The target was an ABM domain-containing protein from Micrococcaceae.

Target sequence: MIRTQLPLKTRPGLVQGVLDFYADRGILARSLAQPGCLAAEIRVPLPVQDYVVVSAVWESESAYQSWVGNPERATAAKDLNALLDNAEDHLGDAEISVIHDFRAARPGSTAS

Starting nanobody, numbered sequentially along the chain: EVQLVESGGGLVQAGGSLRLSCVASGITIRGNTMAWYRQPPGNERDWVATINGGRGFYADSVKGRFTVSRDNAKNTLYLQMNSLEPEDTATYYCWDVNNMIWGQGTLVTVSS

The predicted pose of the binder on its target:
């Protein structure tokens, strides 16, 4: 099981524009619909800067690379580029980590 | 002129092997993320394999039977297909993720 983290530097003042783009295109939902995608999120680091992080959890590196090769992802990435600071770090250059241990509290669980 | 041209398709008996080629012209594929897709008759295109860097990644349905590779000197992407099954019958397309270019496709028919 792996986690991917894709930092995106936005043009000045366009963090909300990027968030709106992801919502309007349903990009997280499309990622989650890919075989082997277990979770997807977009985060805004605090304090707020011109920067977001897109991350997901995948069953395997092959599952992630299926998404990397997806033509719909490539098209969305091209269109998104207008909102990004073109320091030219590529949308395929996510940091990839093996999830060695993972624990979560269940929603609604009461500690006993 | 920029194009990808697939070849090597044909009719093969179940259990047989084929090697598909995708020759690029007008671009260099060295270092690009490249993928193979297939479209079964009357169905949508499905991801088959991705080559990223020197590593190949595969759909579960073809893992262990198919191998993606590239020859940079010939500017050619390959798909070696072994132990072919009737369900592998499709038009196979090569896809350059970086340049967002499809090939024209090559038909593979696997008879039982």
């Amino acid at each position: 099981m792996i986690r991917t983290q894709l930092p995106l530097k936005t043009r000045p003042g366009l963090v909300q524009g990027v968030l709106d783009f992801y919502a309007d295109r349903g990009i997280l939902a499309r990622s989650l619909a890919q075989p082997g995608c277990l979770a997807a999120e977009i985060r805004v680091p605090l304090p707020v800067q011109d920067y977001v992080v897109v991350s997901a959890v995948w069953e395997s590196e092959s599952a992630y690379q299926s998404w990397v090769g997806n033509p719909e992802r490539a098209t969305a990435a091209k269109d998104l580029n207008a909102l990004l600071d073109n320091a030219e770090d590529h949308l395929g250059d996510a940091e990839i980590s093996v999830i060695h241990d993972f624990r979560a509290a269940r929603p609604g669980s009461t500690a006993s | 002129e920029v194009q990808l041209v697939e070849s090597g398709g044909g009719l093969v008996q179940a259990g047989g092997s084929l090697r598909l080629s995708c020759v690029a012209s007008g671009i260099t594929i060295r270092g690009n993320t490249m993928a193979w897709y297939r479209q079964p008759p009357g169905n949508e295109r499905d991801w088959v394999a991705t080559i990223n860097g020197g590593r190949g990644f595969y759909a579960d349905s073809v893992k262990g039977r198919f191998t993606v590779s590239r020859d940079n000197a010939k500017n050619t992407l390959y798909l070696q297909m072994n132990s072919l099954e009737p369900e592998d019958t499709a038009t196979y397309y090569c896809w350059d993720v970086n340049n967002m270019i499809w090939g024209q496709g090559t038909l593979v028919t696997v008879s039982s």

All structures and binding outcomes described here were predicted by computation, not measured.

The first candidate changed the starting nanobody, which served as the template, by T to I at position 33, W to F at 95 and N to Y at 98. It was predicted to bind far worse, with no reliable pose. In CDR3, W95 had hydrogen bonded to the backbone of target G69 and rested against P71, and phenylalanine lacks the ring NH for that bond. However, T33 had only grazed target V68 and N98 had no steady contact, so added bulk at either could also have mattered.

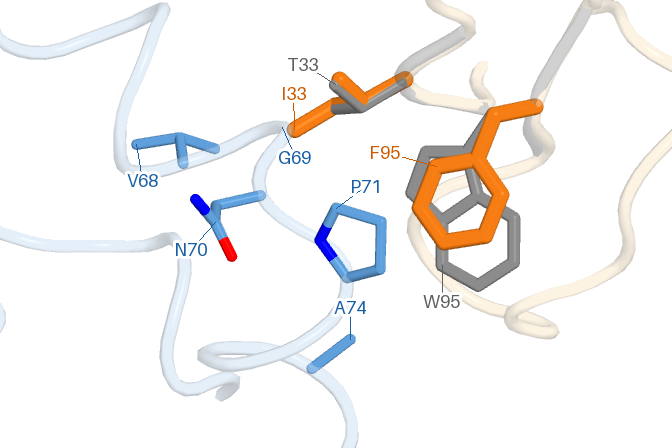
W to F at 95 and T to I at 33, overlaid on the template pose near target V68, G69 and P71, with old side chains gray, new ones orange and target residues blue. Throughout, dashed lines are the polar contacts of just the one model drawn; the description keeps to bonds found in a majority of the models.

Next came T to S at position 50, R to K at 55 and M to Y at 100, for a large predicted loss. No convincing complex formed in the model. The template's R55, in CDR2, made a salt bridge with target E61, which lysine could in principle keep, though with less reach. M100, in CDR3, lay along target A74, T75 and K78, where a rigid ring might fit less easily than flexible methionine.

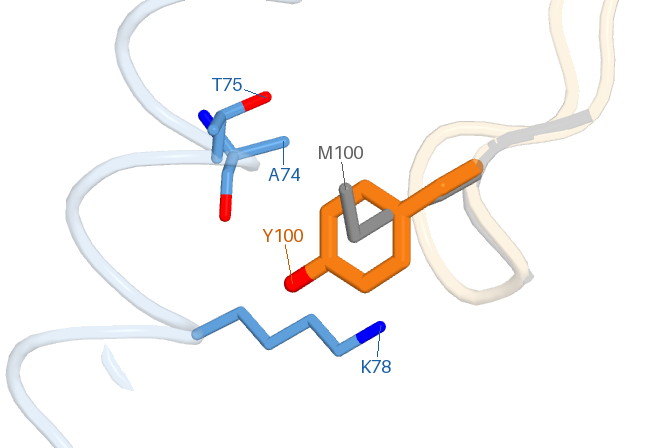
M to Y at 100, overlaid on the template pose beside target A74, T75 and K78.

A candidate with R to L at position 55, V to T at 97 and M to G at 100 was far inferior by the score. Its placement was uncertain, but the chemistry suggested two costs: leucine could not pair with target E61, and glycine left no side chain to cover A74, T75 and K78. Threonine roughly kept the shape of V97, which had sat against target G69.

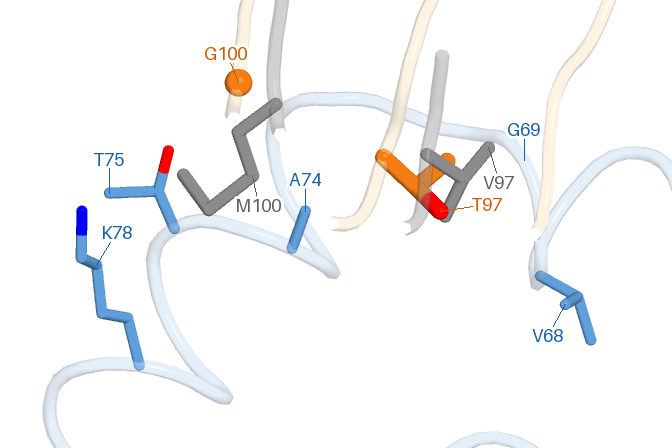
V to T at 97 and M to G at 100, with target G69, A74, T75 and K78.

Combining N to F at position 52, Y to I at 58 and W to F at 95 gave a much worse binding prediction and no dependable pose. N52, in CDR2, had both hydrogen bonded to target Q65 and packed against it, while Y58 had only brushed S62. The two phenylalanines removed hydrogen-bonding groups facing target Q65 and G69, a possible reason for the result.

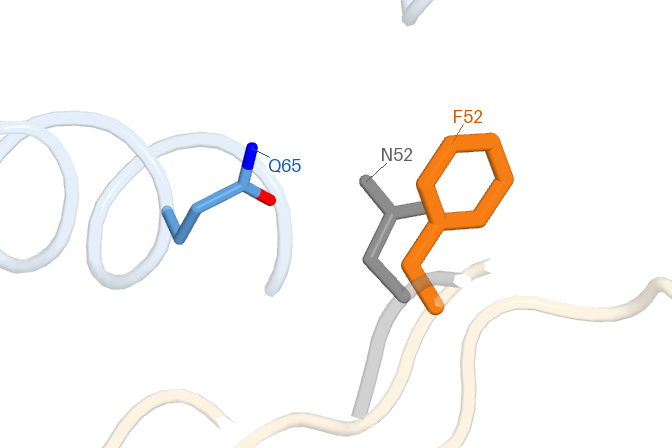
N to F at 52, overlaid on the template pose next to target Q65.

The substitutions M to I at position 34, N to K at 52 and V to Y at 97 brought a large predicted loss. The model could not settle on a complex. Binder M34 had no regular target contact, so any effect there was probably indirect. Lysine replaced the short amide facing target Q65 with a long charged chain, and tyrosine may have crowded G69.

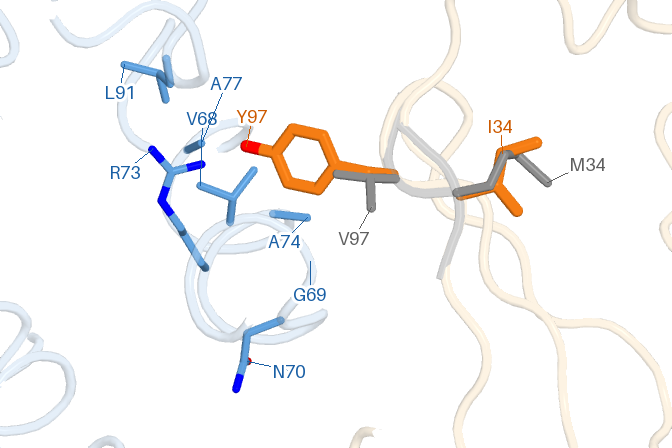
V to Y at 97 and M to I at 34, overlaid on the template pose near target V68, G69 and R73.

With N to Q at position 52, R to K at 55 and V to N at 97, predicted binding was about unchanged. The pose shifted, however. Binder Q52 bonded to the backbone of target A94 instead of to Q65, and K55 had no steady partner. N97 traded the contact with target G69 for a hydrogen bond to R73 and packing against G92.

Elsewhere, binder T33 and Y37 gained backbone bonds to target G92 and Q65 respectively, while W47 lost target S66 and F57 lost S62 and Q65. The new contacts apparently just offset the old ones, and the template was kept.

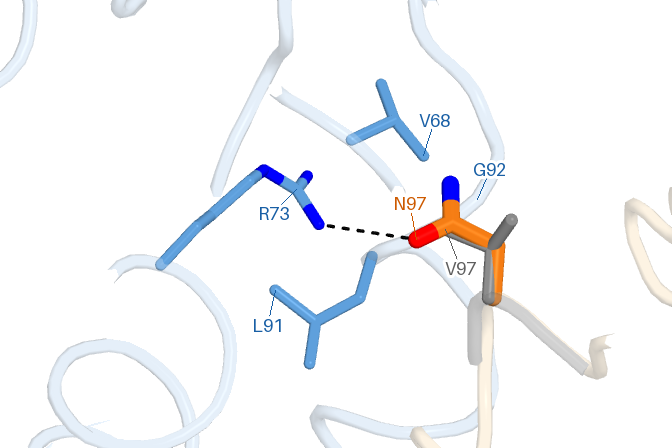
V to N at 97 near target R73 and G92, with the old binder overlaid on the new pose.

Changing T to D at position 50, F to L at 57 and V to I at 97 made the design far inferior by the score, without a trustworthy pose. T50 had lightly touched target Q65 and G69, and aspartate may have put a poorly compensated charge there. Leucine replaced a CDR2 ring that had covered target E61, S62 and Q65, while isoleucine added bulk beside G69.

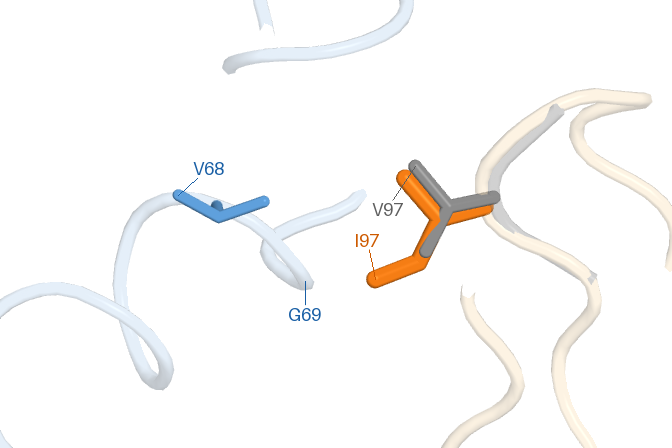
V to I at 97, overlaid on the template pose beside target V68 and G69.

Another candidate carried T to N at position 33, T to R at 50 and R to T at 55. Binding was predicted to be much worse, and the docking was unresolved. Threonine at 55 could not replace the salt bridge to target E61, and arginine may have been too long for the space by Q65 and G69.

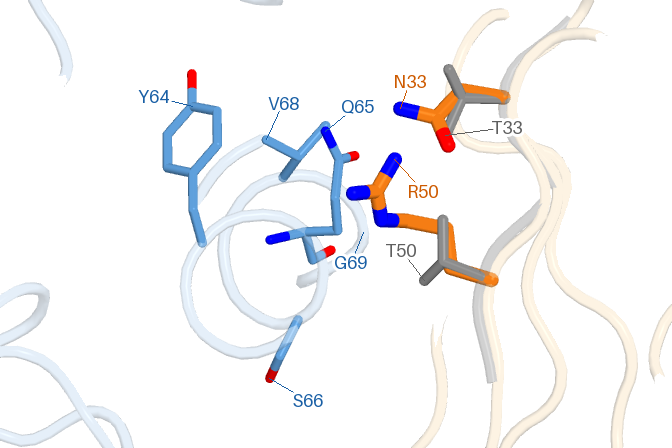
T to R at 50 and T to N at 33, overlaid on the template pose near target Q65, V68 and G69.

A large predicted loss followed N to D at position 52, R to Y at 55 and M to F at 100. No pose was reliable. The CDR2 substitutions removed the positive partner of target E61 and added a negative charge nearby, plausibly an unfavorable exchange. Phenylalanine also put a rigid ring where methionine had met target A74, T75 and K78.

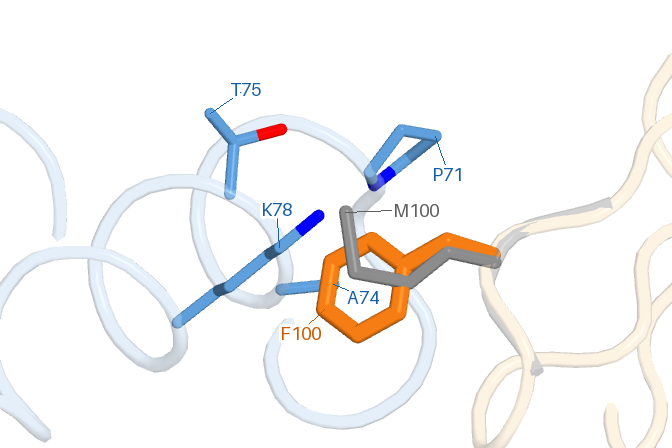
M to F at 100, overlaid on the template pose near target A74, T75 and K78.

The set of T to P at position 50, R to G at 55 and W to F at 95 was predicted to bind far worse and could not be placed with confidence. It removed the groups that bonded to target E61 and G69. Proline, which lacks a backbone NH, may also have disturbed the nanobody strand leading into the CDR2 turn.

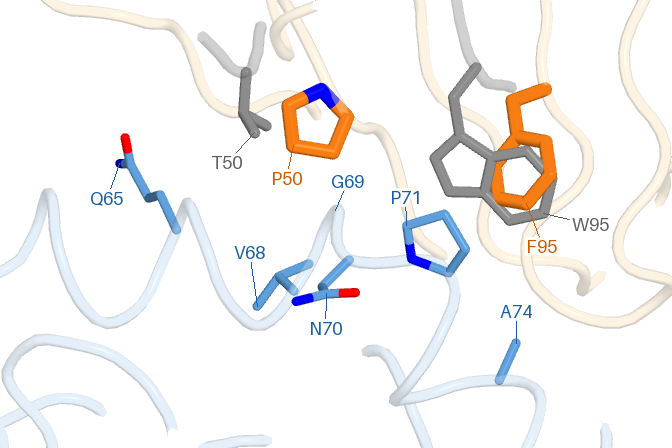
W to F at 95 and T to P at 50, with target Q65, G69 and P71.

Substituting T to H at position 50, F to Y at 57 and W to H at 95 proved far inferior by the score. With no credible pose, the cause stayed unclear. Histidine at 50 added bulk near target Q65, tyrosine extended the ring lying over E61 and S62, and histidine at 95 offered P71 a smaller, more polar surface.

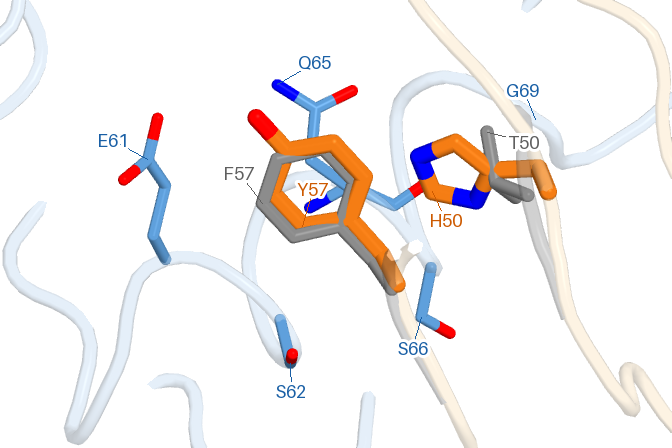
F to Y at 57 and T to H at 50, overlaid on the template pose near target E61, S62 and Q65.

For T to S at position 33, N to I at 52 and Y to V at 58, the result was a large predicted loss with no settled pose. Binder positions 33 and 58 had made only glancing contacts. The most evident cost was therefore at 52, where isoleucine could not hydrogen bond to target Q65, though this was not tested alone.

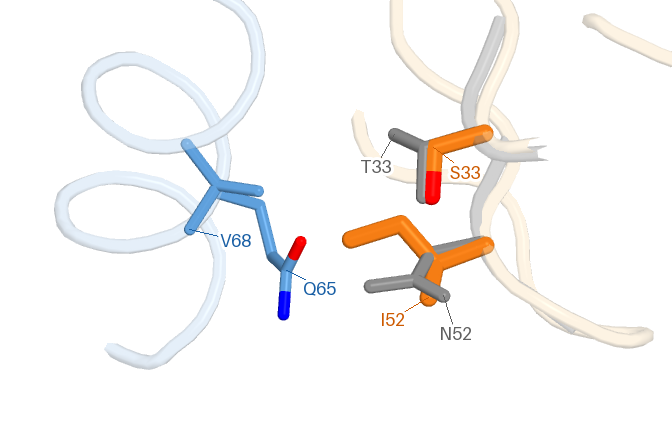
N to I at 52 and T to S at 33, overlaid on the template pose by target Q65 and V68.

The candidate with T to N at position 33, N to M at 52 and F to W at 57 was predicted to bind much worse. Its complex was poorly defined. Methionine gave up the amide that bonded to target Q65, and tryptophan enlarged the ring against that same residue, possibly crowding it.

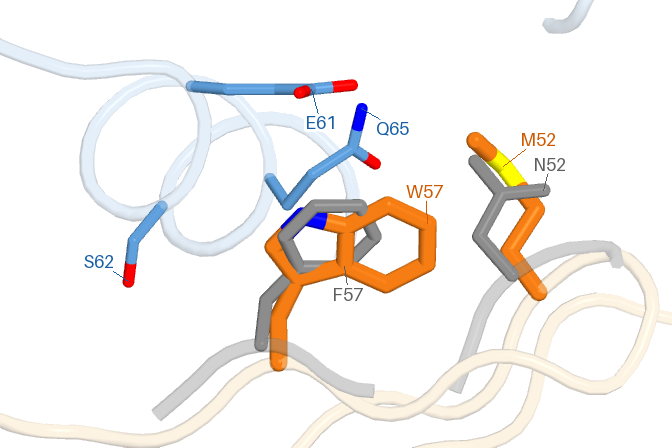
F to W at 57 and N to M at 52, with target E61, S62 and Q65.

Introducing N to R at position 52, V to N at 97 and M to E at 100 produced a large predicted loss and no reliable docking. Asparagine at 97 had been tolerated in the shifted pose, which cast suspicion on its companions. Arginine was much longer than the amide facing target Q65, and glutamate, despite nearby K78, was probably a poor cover for A74.

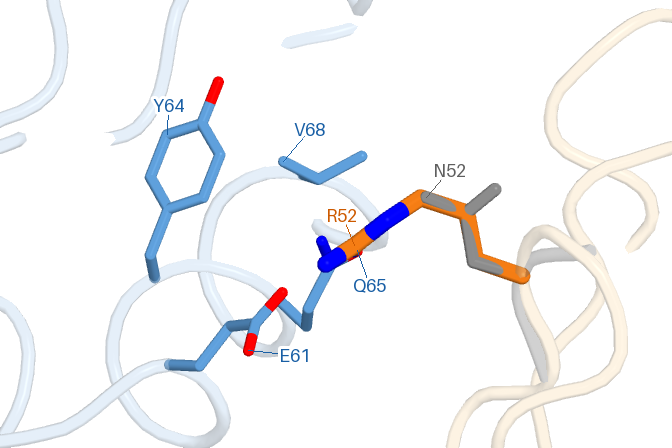
N to R at 52, overlaid on the template pose near target E61 and Q65.

Then came F to G at position 57, V to T at 97 and M to I at 100. This candidate was far superior by the score. G57 only brushed target S62 and Q65, where the ring had packed. T97 lightly touched target V68, G69 and A74, and I100 packed against A74 alone. Meanwhile, binder T33 gained packing on target V68, W47 on Q65 and R55 on E61.

The substituted positions thus made less contact while their neighbors made more. Removing the ring may have let the nanobody seat more closely, which would fit the losses with leucine, tyrosine and tryptophan at 57, but no substitution was isolated. All three were carried forward in the new template.

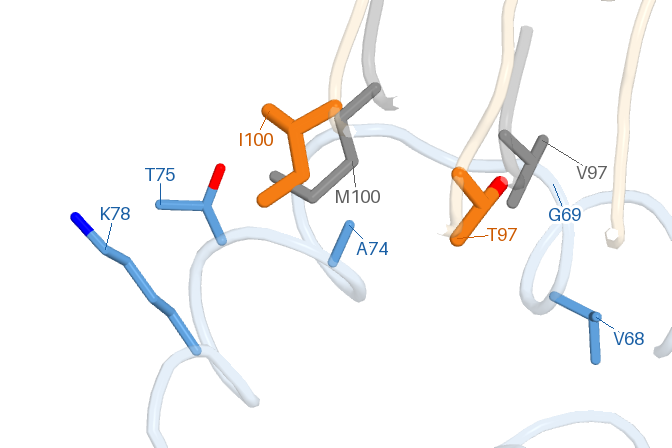
M to I at 100 and V to T at 97, with target V68, G69 and A74.

On that template, T to L at position 33, R to Y at 55 and G to S at 57 were predicted to make binding far worse. No dependable pose remained. R55 had supplied both packing and a salt bridge to target E61, and tyrosine had no charge to offer. Leucine changed the shape against target V68, while serine may have restricted a loop conformation open to glycine.

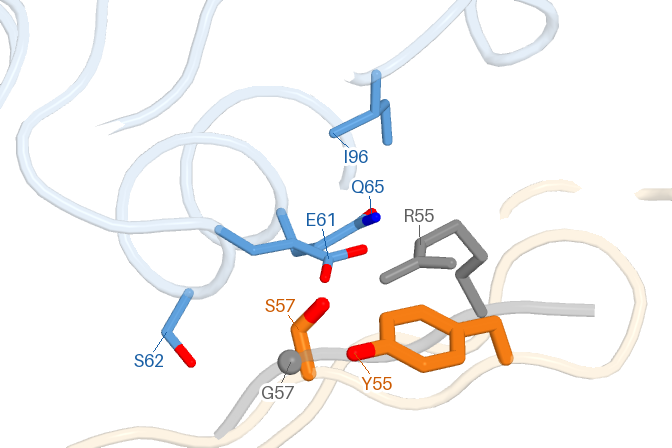
R to Y at 55 and G to S at 57, overlaid on the template pose near target E61, S62 and Q65.

A candidate with T to N at position 50, G to F at 56 and Y to N at 58 was inferior by the score. N50 kept the bond that T50 now made to the backbone of target Q65, and exchanged packing on that residue for another hydrogen bond. F56 found no steady partner, like the glycine before it. N58 kept the main-chain bond to target S62, which needs no particular side chain.

Binder R55 gained a bond to the backbone of target A94 and contact with I96, but stopped packing on E61. Binder N52 lost its bond to target Q65, and T33 its packing on V68. The new contacts apparently did not repay these losses, so the template stayed.

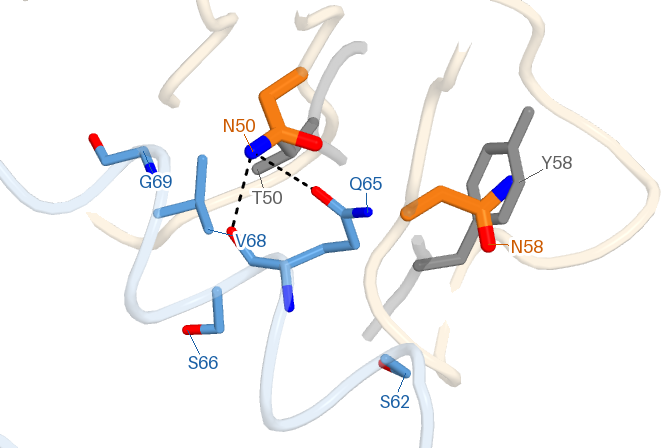
T to N at 50 and Y to N at 58, with target S62, Q65 and S66.

The combination of T to I at position 33, G to Y at 56 and W to F at 95 gave a predicted gain. I33, in CDR1, kept the packing on target V68 with a more hydrophobic side chain. Y56 lightly touched target E61 and Q65, where glycine had no steady contact. F95 gave up the bond to target G69 but packed on A74 as well as P71.

Better nonpolar contact may have outweighed the missing bond. Yet the same substitutions at 33 and 95 had been part of the first candidate's large loss, so their value seemed to depend on the surrounding residues. This candidate became the template.

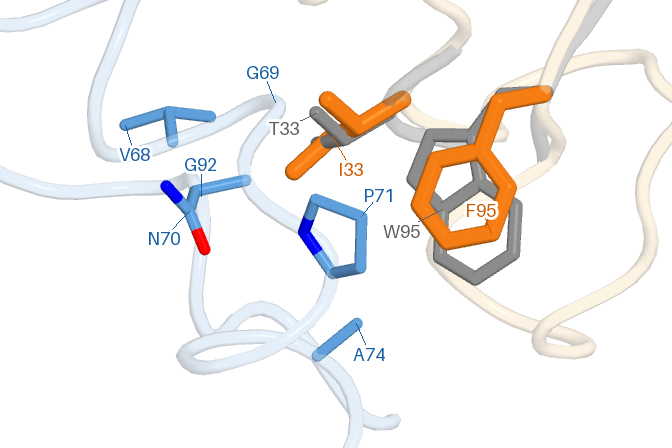
W to F at 95 and T to I at 33, with target V68, G69, P71 and A74.

Applying I to R at position 33, Y to R at 58 and T to I at 97 led to a large predicted loss, with no convincing pose. Arginine at 33 put a charge where isoleucine had met hydrophobic target V68. Isoleucine at 97 may have been too bulky where threonine now rested on G69. The binder's main-chain bond from 58 to target S62 did not itself explain any side-chain preference.

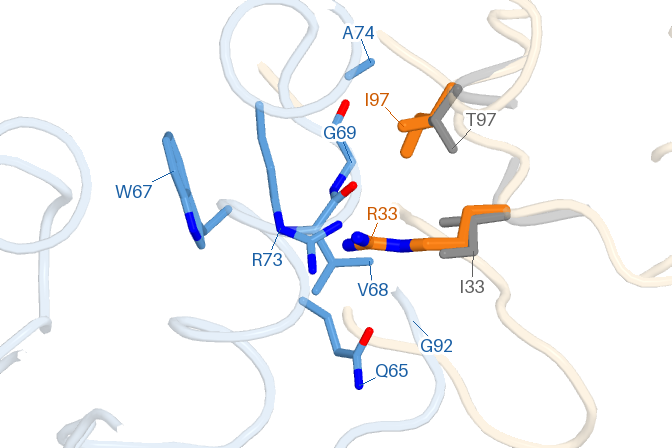
I to R at 33 and T to I at 97, overlaid on the template pose near target V68, G69 and R73.

The best design overall therefore carried I33, Y56, G57, F95, T97 and I100. It was predicted to bind far better than the starting nanobody, with a confidently modelled interface.

Its sequence: EVQLVESGGGLVQAGGSLRLSCVASGITIRGNIMAWYRQPPGNERDWVATINGGRYGYADSVKGRFTVSRDNAKNTLYLQMNSLEPEDTATYYCFDTNNIIWGQGTLVTVSS

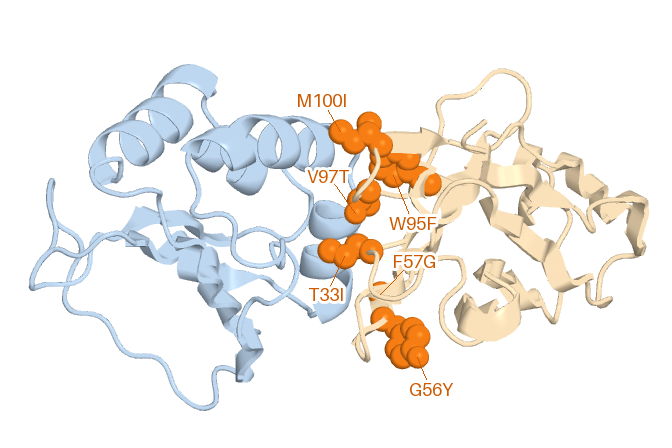
The whole final complex, with the target pale blue, the binder pale orange and the side chains that differ from the start as orange spheres.

The predictions favored a binder that met the target's helical surface from E61 to K78 with polar groups at one end and close packing at the other. At the polar end, binder R55 paired with target E61, compact T50 and N52 bonded to the backbone and side chain of Q65, and the main chain of Y58 bonded to S62. The framework mattered too, although it was never varied: W47 covered target S62, Q65 and S66, Y37 bonded to the G69 backbone, and both Y37 and W102 packed on P71.

Along the rest of the site, the predictions favored hydrophobic I33 against target V68, aromatic F95 against P71 and A74, small T97 against G69, and aliphatic I100 along A74, T75 and K78. Glycine was preferred at binder position 57, next to a Y56 that made only light contact.

Choices to avoid in this pose appeared to be uncharged residues at 55, large or charged ones at 50 and 52, a charge at 33, extra bulk at 57 and 97, and aromatic rings, glycine or glutamate at 100. Because every candidate combined substitutions, these were inferences from groups, and the combinations were better supported than any single residue.